Substitutions in an antibody Fv against an Actinomycetes YlxR domain-containing protein

The starting design was an antibody Fv of 232 residues that could not be placed with confidence on its target, a YlxR domain-containing protein from Actinomycetes. All structures and binding effects described here were computed, not measured.

Target sequence: MTSSGSGTAPTPERTCVGCRTRASKGELLRLVLDGDMVRPDPRGNRPGRGAYIHFDLRCLQAAERRRAWSRAFRESRRVDASPVADHLAALGRV

Starting design: VH: QVQLVQSGAEVKKPGSSVKVSCKASGYTFDDYDMHWVRQAPGQGLEWMGEIIASIDLIDYNQRFKGRVTITADESTSTAYMELSSLRSEDTAVYYCARSGYILGIAFEIWGQGTLVTVSS VL: DIVMTQTPLSLSVTPGQPASISCRSSQSLYEDDIDNAVHWYLQKPGQSPQLLIYETSNRASGVPDRFSGSGSGTDFTLKISRVEAEDVGVYYCMQDLVTPLTFGQGTKLEIK

This is the structural model for those sequences.
């Protein structure tokens, strides 16, 4: 094993809100709050607070159990993360 | 009432293994995460790992990976931590602690602790 | 790993006087507008730790209002406005932003 392909600047890292481990930003899906919905932001260009999660349904489930949405978005009301589940499922078919 | 009751103190020889149990009562076991934290004599607190039993998500502190195994039995509401290849430096009180979804990953309920002594 | 550094490591306080404990992280705990990643515990002599403050500034159930927490980024503080004899023990901060979850070294509080 080698890291011979690395560039001169490190890839930015973020923490997965589900499992709480760090990964490169490109390995994670950015999420934003849009009204009552938590939506994927795969291009990383939507305004507002961002949260990051692995492309792994178990991380989404952990985030739900850990109340990651209320914490990440400072939101006390119930939010719907079904768009994130749908996005992950669609990627599994690609 | 919410309670975490751990198995009793153990004395072990170097190279052996120990398995500590943590029985939960007073709440729905599958709704919360369980963590293991240890404290060597006169020392601070060290997080060992966690389990979310309902989704089989387990995460270990890397410094224990390969030696620690965390499991749960949902039918008995009991979590377990097994530490193998014991060394004298593993002498510590081992705590289980529950984190809930209301308070982030704050350890709101702690077991009473289990002293594991590793000596020749 | 994020290192949490507490100061002071030991504190001797006259009853009725204030106390302040600092906790500093080796990396910013503020990430994408998340700033609530620090919790505080008290371990009284001979006991398991107990939660005092969660998410930087919220008191846990049953914790007197003389305890308060504040901070952001790398600097977090626990304050006791008037120390009482029952406050004796070791205080720990903990970060929950990134695994492994890590604690400060502890601050021992004694009555003078």
């Amino acid at each position: 094993m080698t890291s011979s392909g690395s560039g001169t600047a490190p890839t930015p890292e973020r923490t997965c809100v589900g499992c709480r481990t760090r990964a490169s930003k490109g390995e994670l899906l950015r999420l934003v709050l849009d009204g009552d919905m938590v939506r994927p932001d795969p291009r990383g260009n939507r305004p507002g607070r961002g949260a990051y999660i692995h492309f792994d349904l178990r991380c989404l489930q952990a985030a739900e159990r850990r109340r990651a949405w209320s914490r990440a978005f400072r939101e006390s009301r119930r939010v719907d993360a079904s768009p994130v589940a749908d996005h992950l499922a669609a990627l599994g078919r690609v | 009432q919410v309670q975490l009751v751990q198995s009793g103190a153990e004395v072990k020889k170097p190279g052996s293994s120990v398995k500590v149990s943590c029985k939960a009562s007073g709440y729905t076991f599958d709704d919360y995460d369980m963590h293991w934290v240890r404290q060597a004599p006169g020392q601070g607190l060290e997080w060992m790992g966690e389990i979310i039993a309902s989704i089989d998500l387990i995460d270990y502190n890397q410094r224990f990976k390969g030696r620690v195994t965390i499991t749960a039995d949902e039918s008995t509401s009991t979590a377990y931590m097994e530490l193998s290849s014991l060394r004298s430096e593993d002498t510590a009180v081992y705590y289980c602690a529950r984190s809930g979804y209301i308070l982030g990953i704050a350890f709101e309920i702690w077991g009473q602790g289990t002293l594991v002594t590793v000596s020749s | 790993d994020i290192v949490m550094t507490q100061t002071p490591l030991s504190l001797s306080v006259t009853p009725g006087q204030p106390a302040s404990i600092s906790c500093r992280s080796s990396q910013s705990l503020y990430e994408d507008d998340i700033d609530n990643a620090v919790h505080w515990y008290l371990q009284k002599p001979g006991q398991s730790p107990q939660l005092l403050i969660y998410e930087t500034s919220n008191r846990a159930s049953g914790v007197p209002d003389r305890f308060s927490g504040s901070g952001s980024g790398t600097d977090f503080t626990l304050k006791i406005s008037r120390v009482e004899a029952e406050d004796v023990g070791v205080y720990y901060c903990m970060q929950d932003l990134v695994t492994p979850l890590t604690f400060g070294q502890g601050t021992k509080l004694e009555i003078k």

Binder residues carry the prefix H: (heavy chain) or L: (light chain), and residues without a prefix belong to the target. Numbering is sequential along each chain and follows no antibody scheme. Each step was made on the best design so far, the incumbent, and compared with it.

Step 1, L:T99A in CDR-L3, was predicted to be deleterious. Alanine lacks the hydroxyl and branching of threonine, but neither design had a reliable pose, so no contact could explain the result. The starting design remained the incumbent.

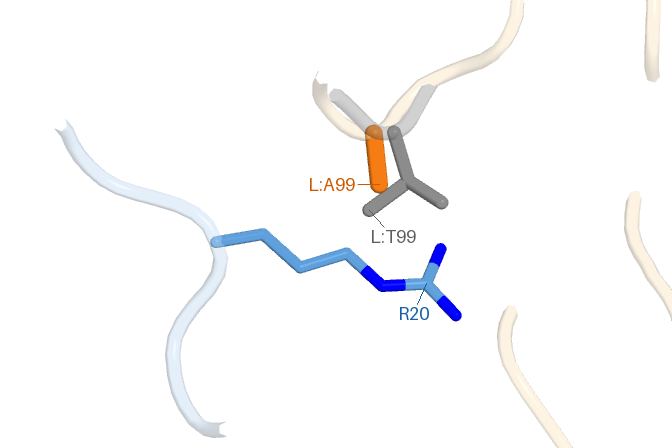
L:T99A near R20, with the old binder laid onto the new pose, the old side chain in gray, the new one in orange and the target in blue. Only one of the repeated predictions is pictured each time, with dashes for its possible hydrogen bonds; some don't hold up in repeat predictions, and the text doesn't count them.

In step 2, H:D33M/L:L97N, predicted binding was reduced. An acid in CDR-H1 became hydrophobic and a leucine in CDR-L3 became polar. The placement stayed uncertain, the two effects could not be separated, and the pair was dropped.

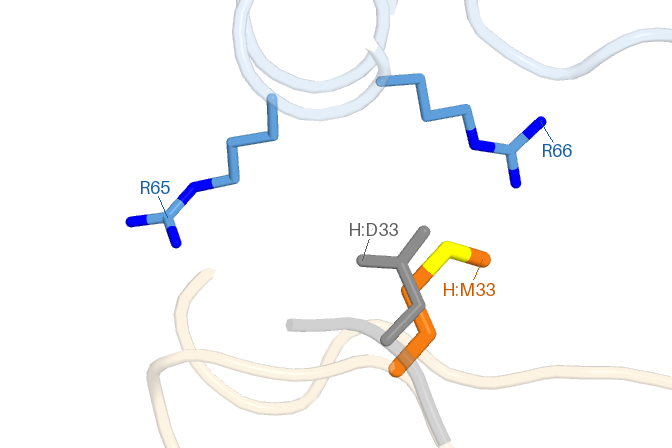
H:D33M with target residues R65 and R66.

Step 3, L:D33G/L:V98T, was predicted to boost binding, and the variant became the incumbent. The Fv now had a defined pose on an arginine-rich surface. In CDR-L3, L:T98 hydrogen-bonded to the backbone of R20 and rested against R22, while L:G33 in CDR-L1 only grazed R49, R71, A72, F73 and R74. Threonine adds a hydroxyl to a valine-like shape, and glycine may have let its loop settle more easily. Either substitution could have been responsible.

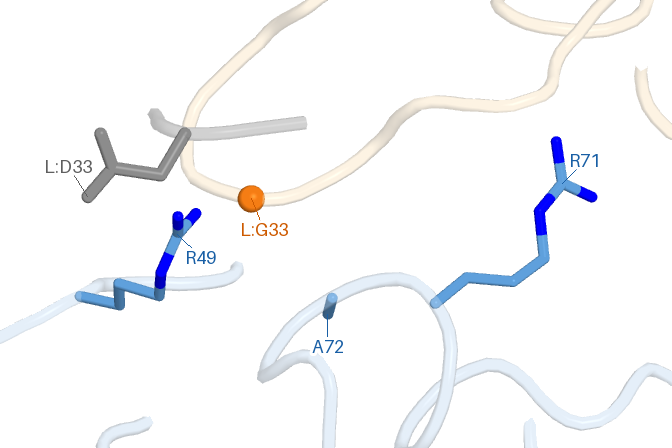
L:D33G with target residues R49, R71 and A72.

Step 4, H:D33G, was predicted to diminish binding and was not kept. This CDR-H1 aspartate had formed salt bridges with R65 and R66, and without it the pose became uncertain. Glycine offers nothing to positively charged side chains, so the missing carboxylate was the likely cause.

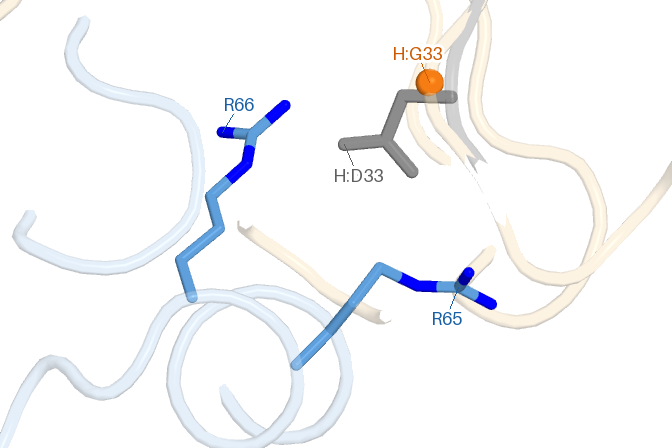
H:D33G near R65 and R66, with the variant laid onto the earlier design's pose.

With H:L57F/L:E31R in step 5, predicted binding was sharply reduced, and the incumbent stood. H:L57 in CDR-H2 had lain against C19 and R58. L:E31 in CDR-L1 had contacted R14, hydrogen-bonded to the T15 backbone and formed a salt bridge with R22. The variant could not be placed reliably. A bulkier ring and a charge reversal beside arginines were both plausible causes, which this step could not distinguish.

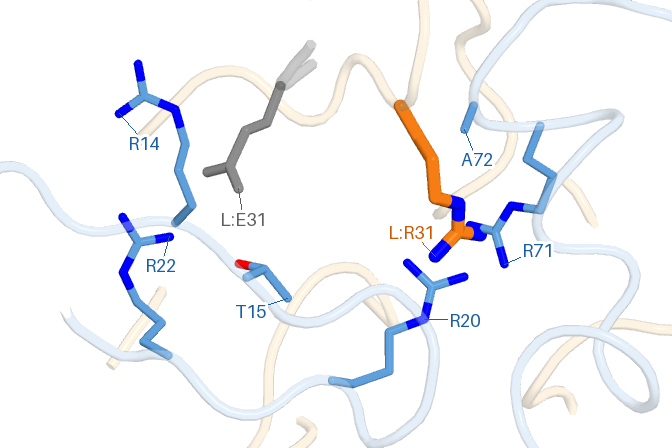
L:E31R near R14, T15, R20 and R22, with the variant laid onto the earlier design's pose.

Step 6, H:G104I/L:E55D, was predicted to be deleterious. H:G104 in CDR-H3 had brushed R66, and L:E55 in CDR-L2 had formed a salt bridge with R67. The variant had no dependable pose and was discarded. Isoleucine may have crowded the loop, or the shorter acid may have fallen short of R67.

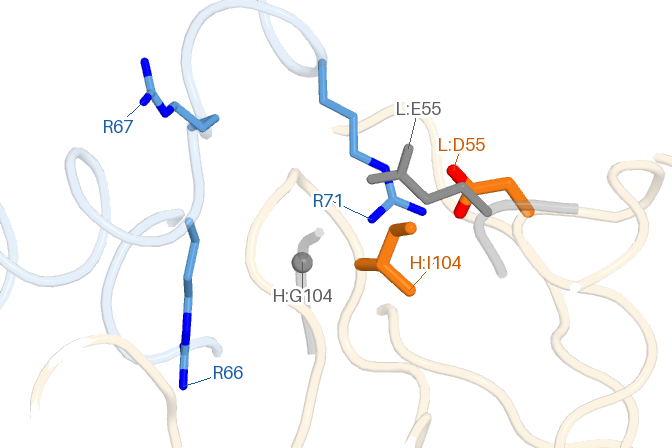
H:G104I/L:E55D with target residues R66, R67 and R71.

L:D32L, in step 7, reduced predicted binding. The CDR-L1 aspartate had sat against R14 in a salt bridge, and with leucine the pose was no longer clear. Leucine is similarly branched but uncharged, which suggests that charge mattered here. The aspartate stayed.

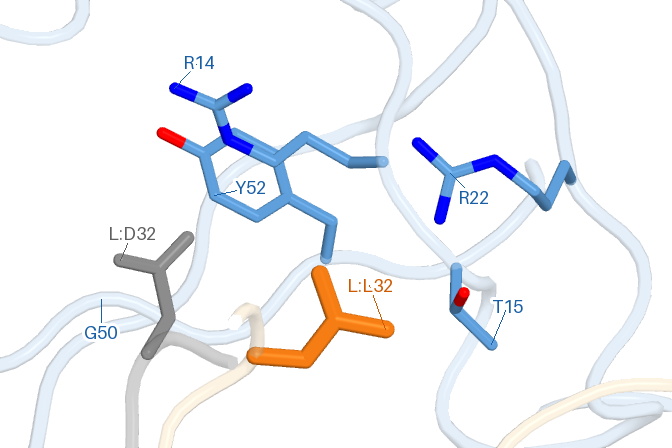
L:D32L with target residues R14, T15, R22, G50 and Y52.

Step 8, H:D33W, was predicted to be strongly deleterious and was rejected. Tryptophan could not replace the salt bridges to R65 and R66, and the Fv again lacked a settled position. Both a tiny and a large replacement had now fared worse than aspartate, pointing to a need for the acid. The bulk of the indole may have added to the penalty.

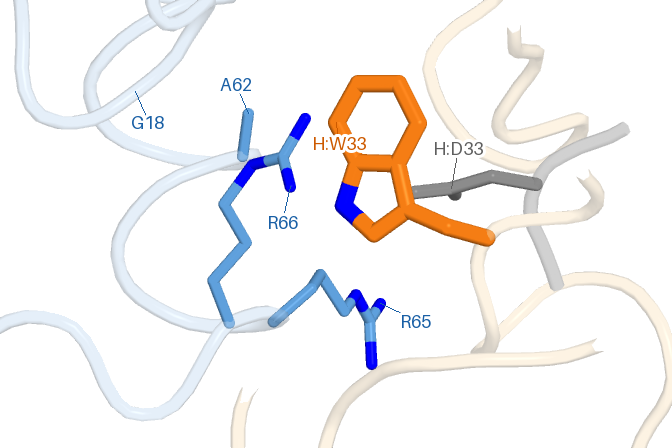
H:D33W with target residues G18, A62, R65 and R66.

After L:G33R/L:D35E in step 9, predicted binding was essentially unchanged, and the incumbent was retained. L:R33 leaned on R49 where glycine had made only glancing contacts, and L:E35 preserved the salt bridge that aspartate had made with R74. These CDR-L1 positions appeared to tolerate longer side chains, although opposite effects could have cancelled.

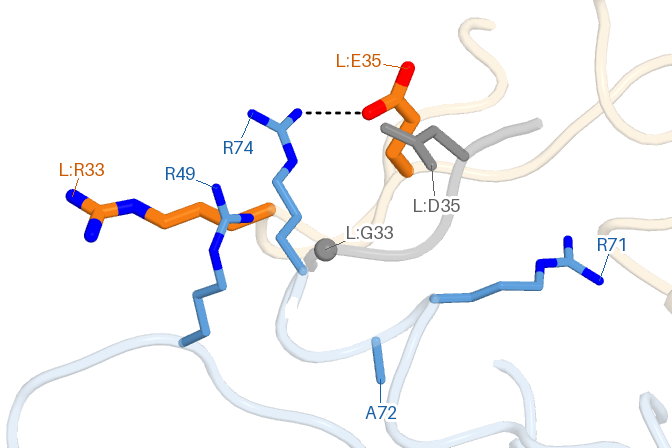
L:G33R/L:D35E with target residues R49, R71, A72 and R74.

Step 10, L:D96I in CDR-L3, was predicted to be about neutral and was not carried forward. The salt bridge to R71 disappeared, while the isoleucine made a hydrogen bond to R20 through its backbone. That bond may have compensated, or this particular ion pair may have contributed little.

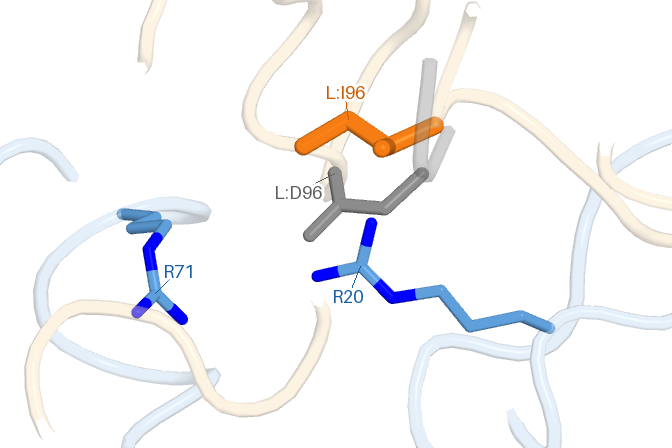
L:D96I with target residues R20 and R71.

In step 11, H:L103D, predicted binding was greatly improved, giving a new incumbent. The CDR-H3 leucine had only skimmed R67. Aspartate lay against that arginine, formed a salt bridge with it and hydrogen-bonded to S70. The surrounding loop also engaged: the backbones of H:G100 and H:Y101 gained hydrogen bonds to R67, and H:G104 gained a main-chain bond to the backbone of R66. A complementary charge seems to have anchored the whole loop, which would account for the size of the gain.

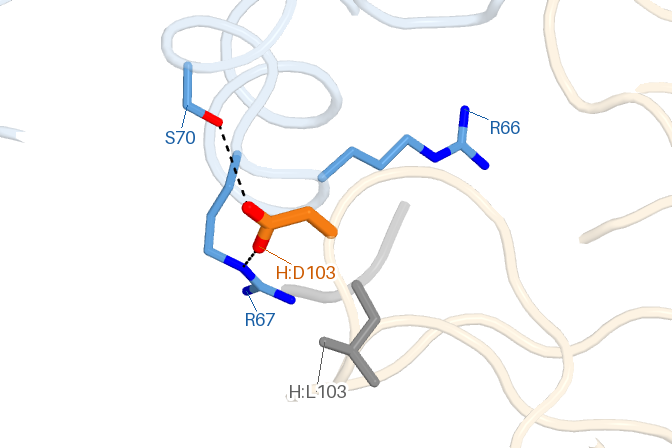
H:L103D with target residues R66, R67 and S70.

Step 12, L:E31R alone, was predicted to diminish binding severely. The glutamate's contact with R14 and salt bridge with R22 gave way to a positive charge close to R22, and H:I102 lost its backbone hydrogen bond to R67. Repulsion in place of attraction was the likely reason, and it may also have operated in step 5. The glutamate was kept.

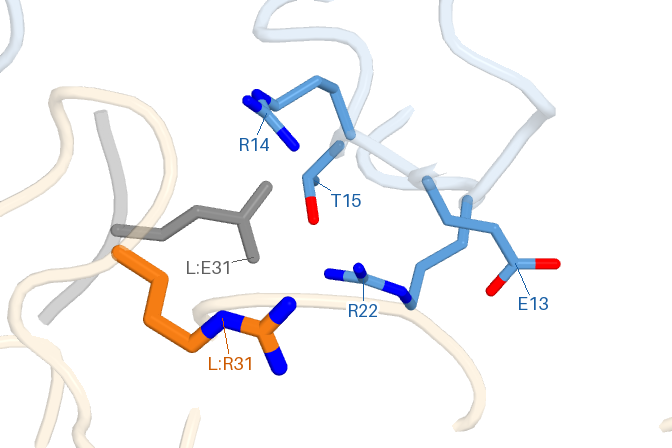
L:E31R with target residues E13, R14, T15 and R22.

H:L57R/H:Y101F, in step 13, greatly reduced predicted binding and was set aside. H:L57 had rested on R58 and H:Y101 had bonded to R67 through its backbone, whereas the variant had no trustworthy placement. Phenylalanine can make the same backbone bond, so an arginine next to R58 was the more suspect change, but neither was tested alone.

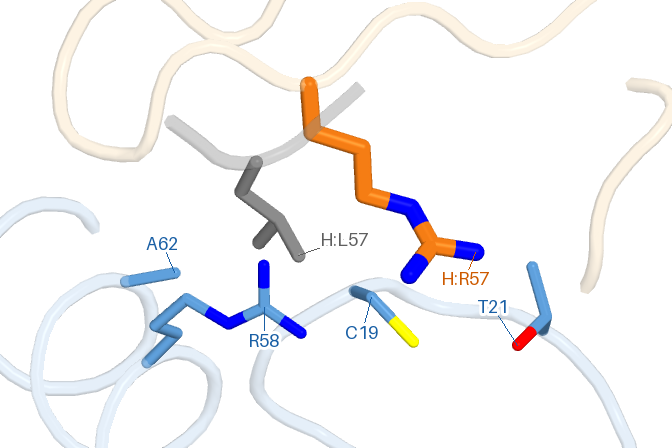
H:L57R with target residues C19, T21, R58 and A62.

Step 14, H:I102V in CDR-H3, left predicted binding about the same, and the incumbent held. Valine kept the backbone hydrogen bond to R67, as might be expected of a contact that does not use the side chain. The main-chain bond between H:G104 and R66 was lost at no evident cost.

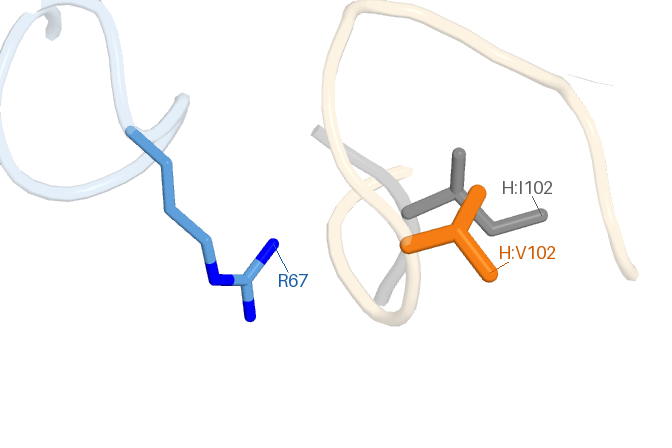
H:I102V with target residue R67.

Step 15, L:N36D in CDR-L1, was predicted to be beneficial and was adopted into the incumbent. Asparagine had been in marginal contact with R71, and aspartate made no persistent contact with the target. Its neighbor L:D35, however, gained a main-chain hydrogen bond to the R71 backbone. The benefit was probably indirect, through a shift in the loop or added negative charge near a basic surface.

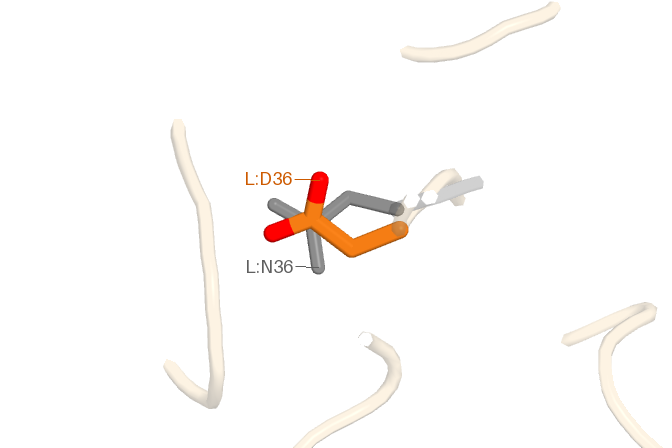
L:N36D, with no target residue near enough to be drawn.

For H:L57F alone, in step 16, predicted binding was strongly reduced, so the leucine stayed. Phenylalanine lay against C19 instead of R58. Elsewhere, H:D103 gained a hydrogen bond to S70 and H:I102 lost its backbone bond to R67. The ring may have fitted poorly enough to shift the heavy chain, and together with steps 5 and 13 this suggested a site suited to a medium-sized aliphatic residue.

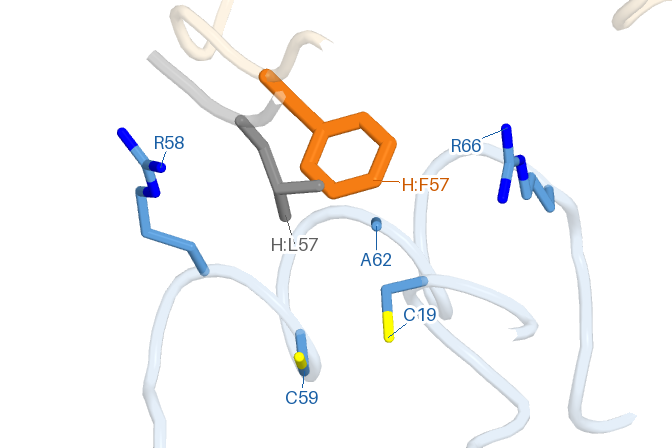
H:L57F with target residues C19, R58, C59, A62 and R66.

Step 17, L:I34W/L:L97Y, was predicted to be highly deleterious and was not kept. L:I34 had nestled against T15, V17 and R20, whereas tryptophan kept V17 and R20 but exchanged T15 for A68 and R71. L:L97 had lightly touched T15 and R20, and tyrosine hydrogen-bonded to R22 and, through its backbone, to R20. L:E55 also gained a salt bridge with R71. However, L:E31 lost its contact with R14 and its hydrogen bonds to T15. The larger rings may have displaced that glutamate at a cost the new contacts did not repay.

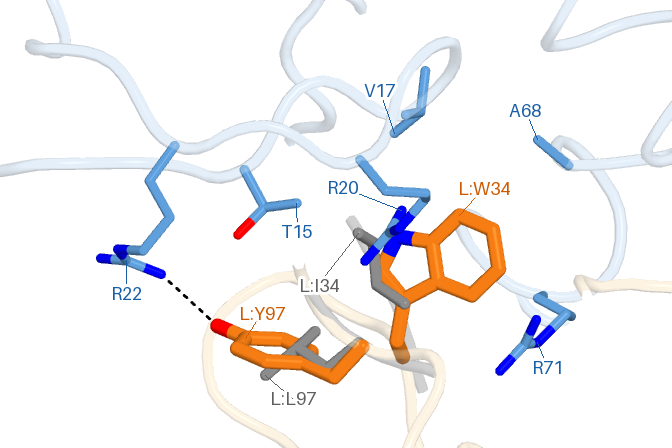
L:I34W/L:L97Y with target residues T15, V17, R20, R22, A68 and R71.

The best design overall was the incumbent from step 15, carrying H:L103D/L:D33G/L:N36D/L:V98T. Its predicted binding was greatly improved over the start, and its interface was modelled with moderate confidence.

Final design: VH: QVQLVQSGAEVKKPGSSVKVSCKASGYTFDDYDMHWVRQAPGQGLEWMGEIIASIDLIDYNQRFKGRVTITADESTSTAYMELSSLRSEDTAVYYCARSGYIDGIAFEIWGQGTLVTVSS VL: DIVMTQTPLSLSVTPGQPASISCRSSQSLYEDGIDDAVHWYLQKPGQSPQLLIYETSNRASGVPDRFSGSGSGTDFTLKISRVEAEDVGVYYCMQDLTTPLTFGQGTKLEIK

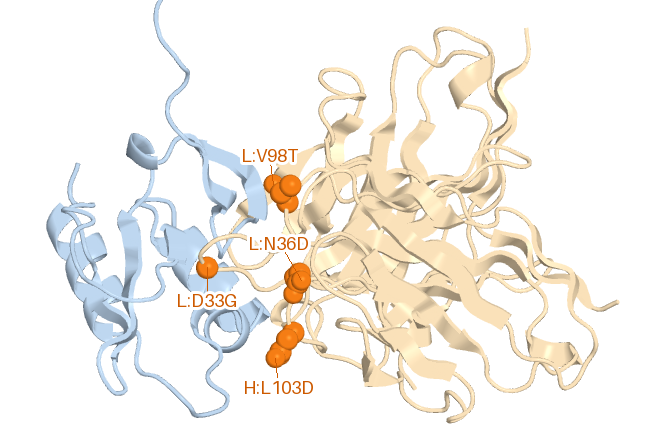
The final complex, with the target in pale blue, the binder in pale orange and the side chains that differ from the start as orange spheres.

The predictions favored a binder that met this target's arginines with well-placed acids. Single substitutions supported H:D103 at R67, H:D33 at R66, L:E31 at R22 and, in an earlier pose, L:D32 at R14. An aspartate at L:36 helped without a steady contact of its own. The final model also paired H:E50 with R66, L:D35 with R49 and R74, and L:D96 with R20 and R71, although L:D96 had been replaceable when tested.

Around these charges, the favored design used aliphatic side chains of moderate size: H:L57 on R58, H:I55 on R58, Q61 and A62, and L:I34 on T15, V17 and R20. The CDR-H3 backbone bonded to R66 and R67, and the small polar L:T98 and L:T99 to the R20 backbone. The predictions disfavored removing the acids at H:33 and L:32, reversing the charge at L:31, placing phenylalanine at H:57, and introducing large aromatics at L:34 and L:97 together.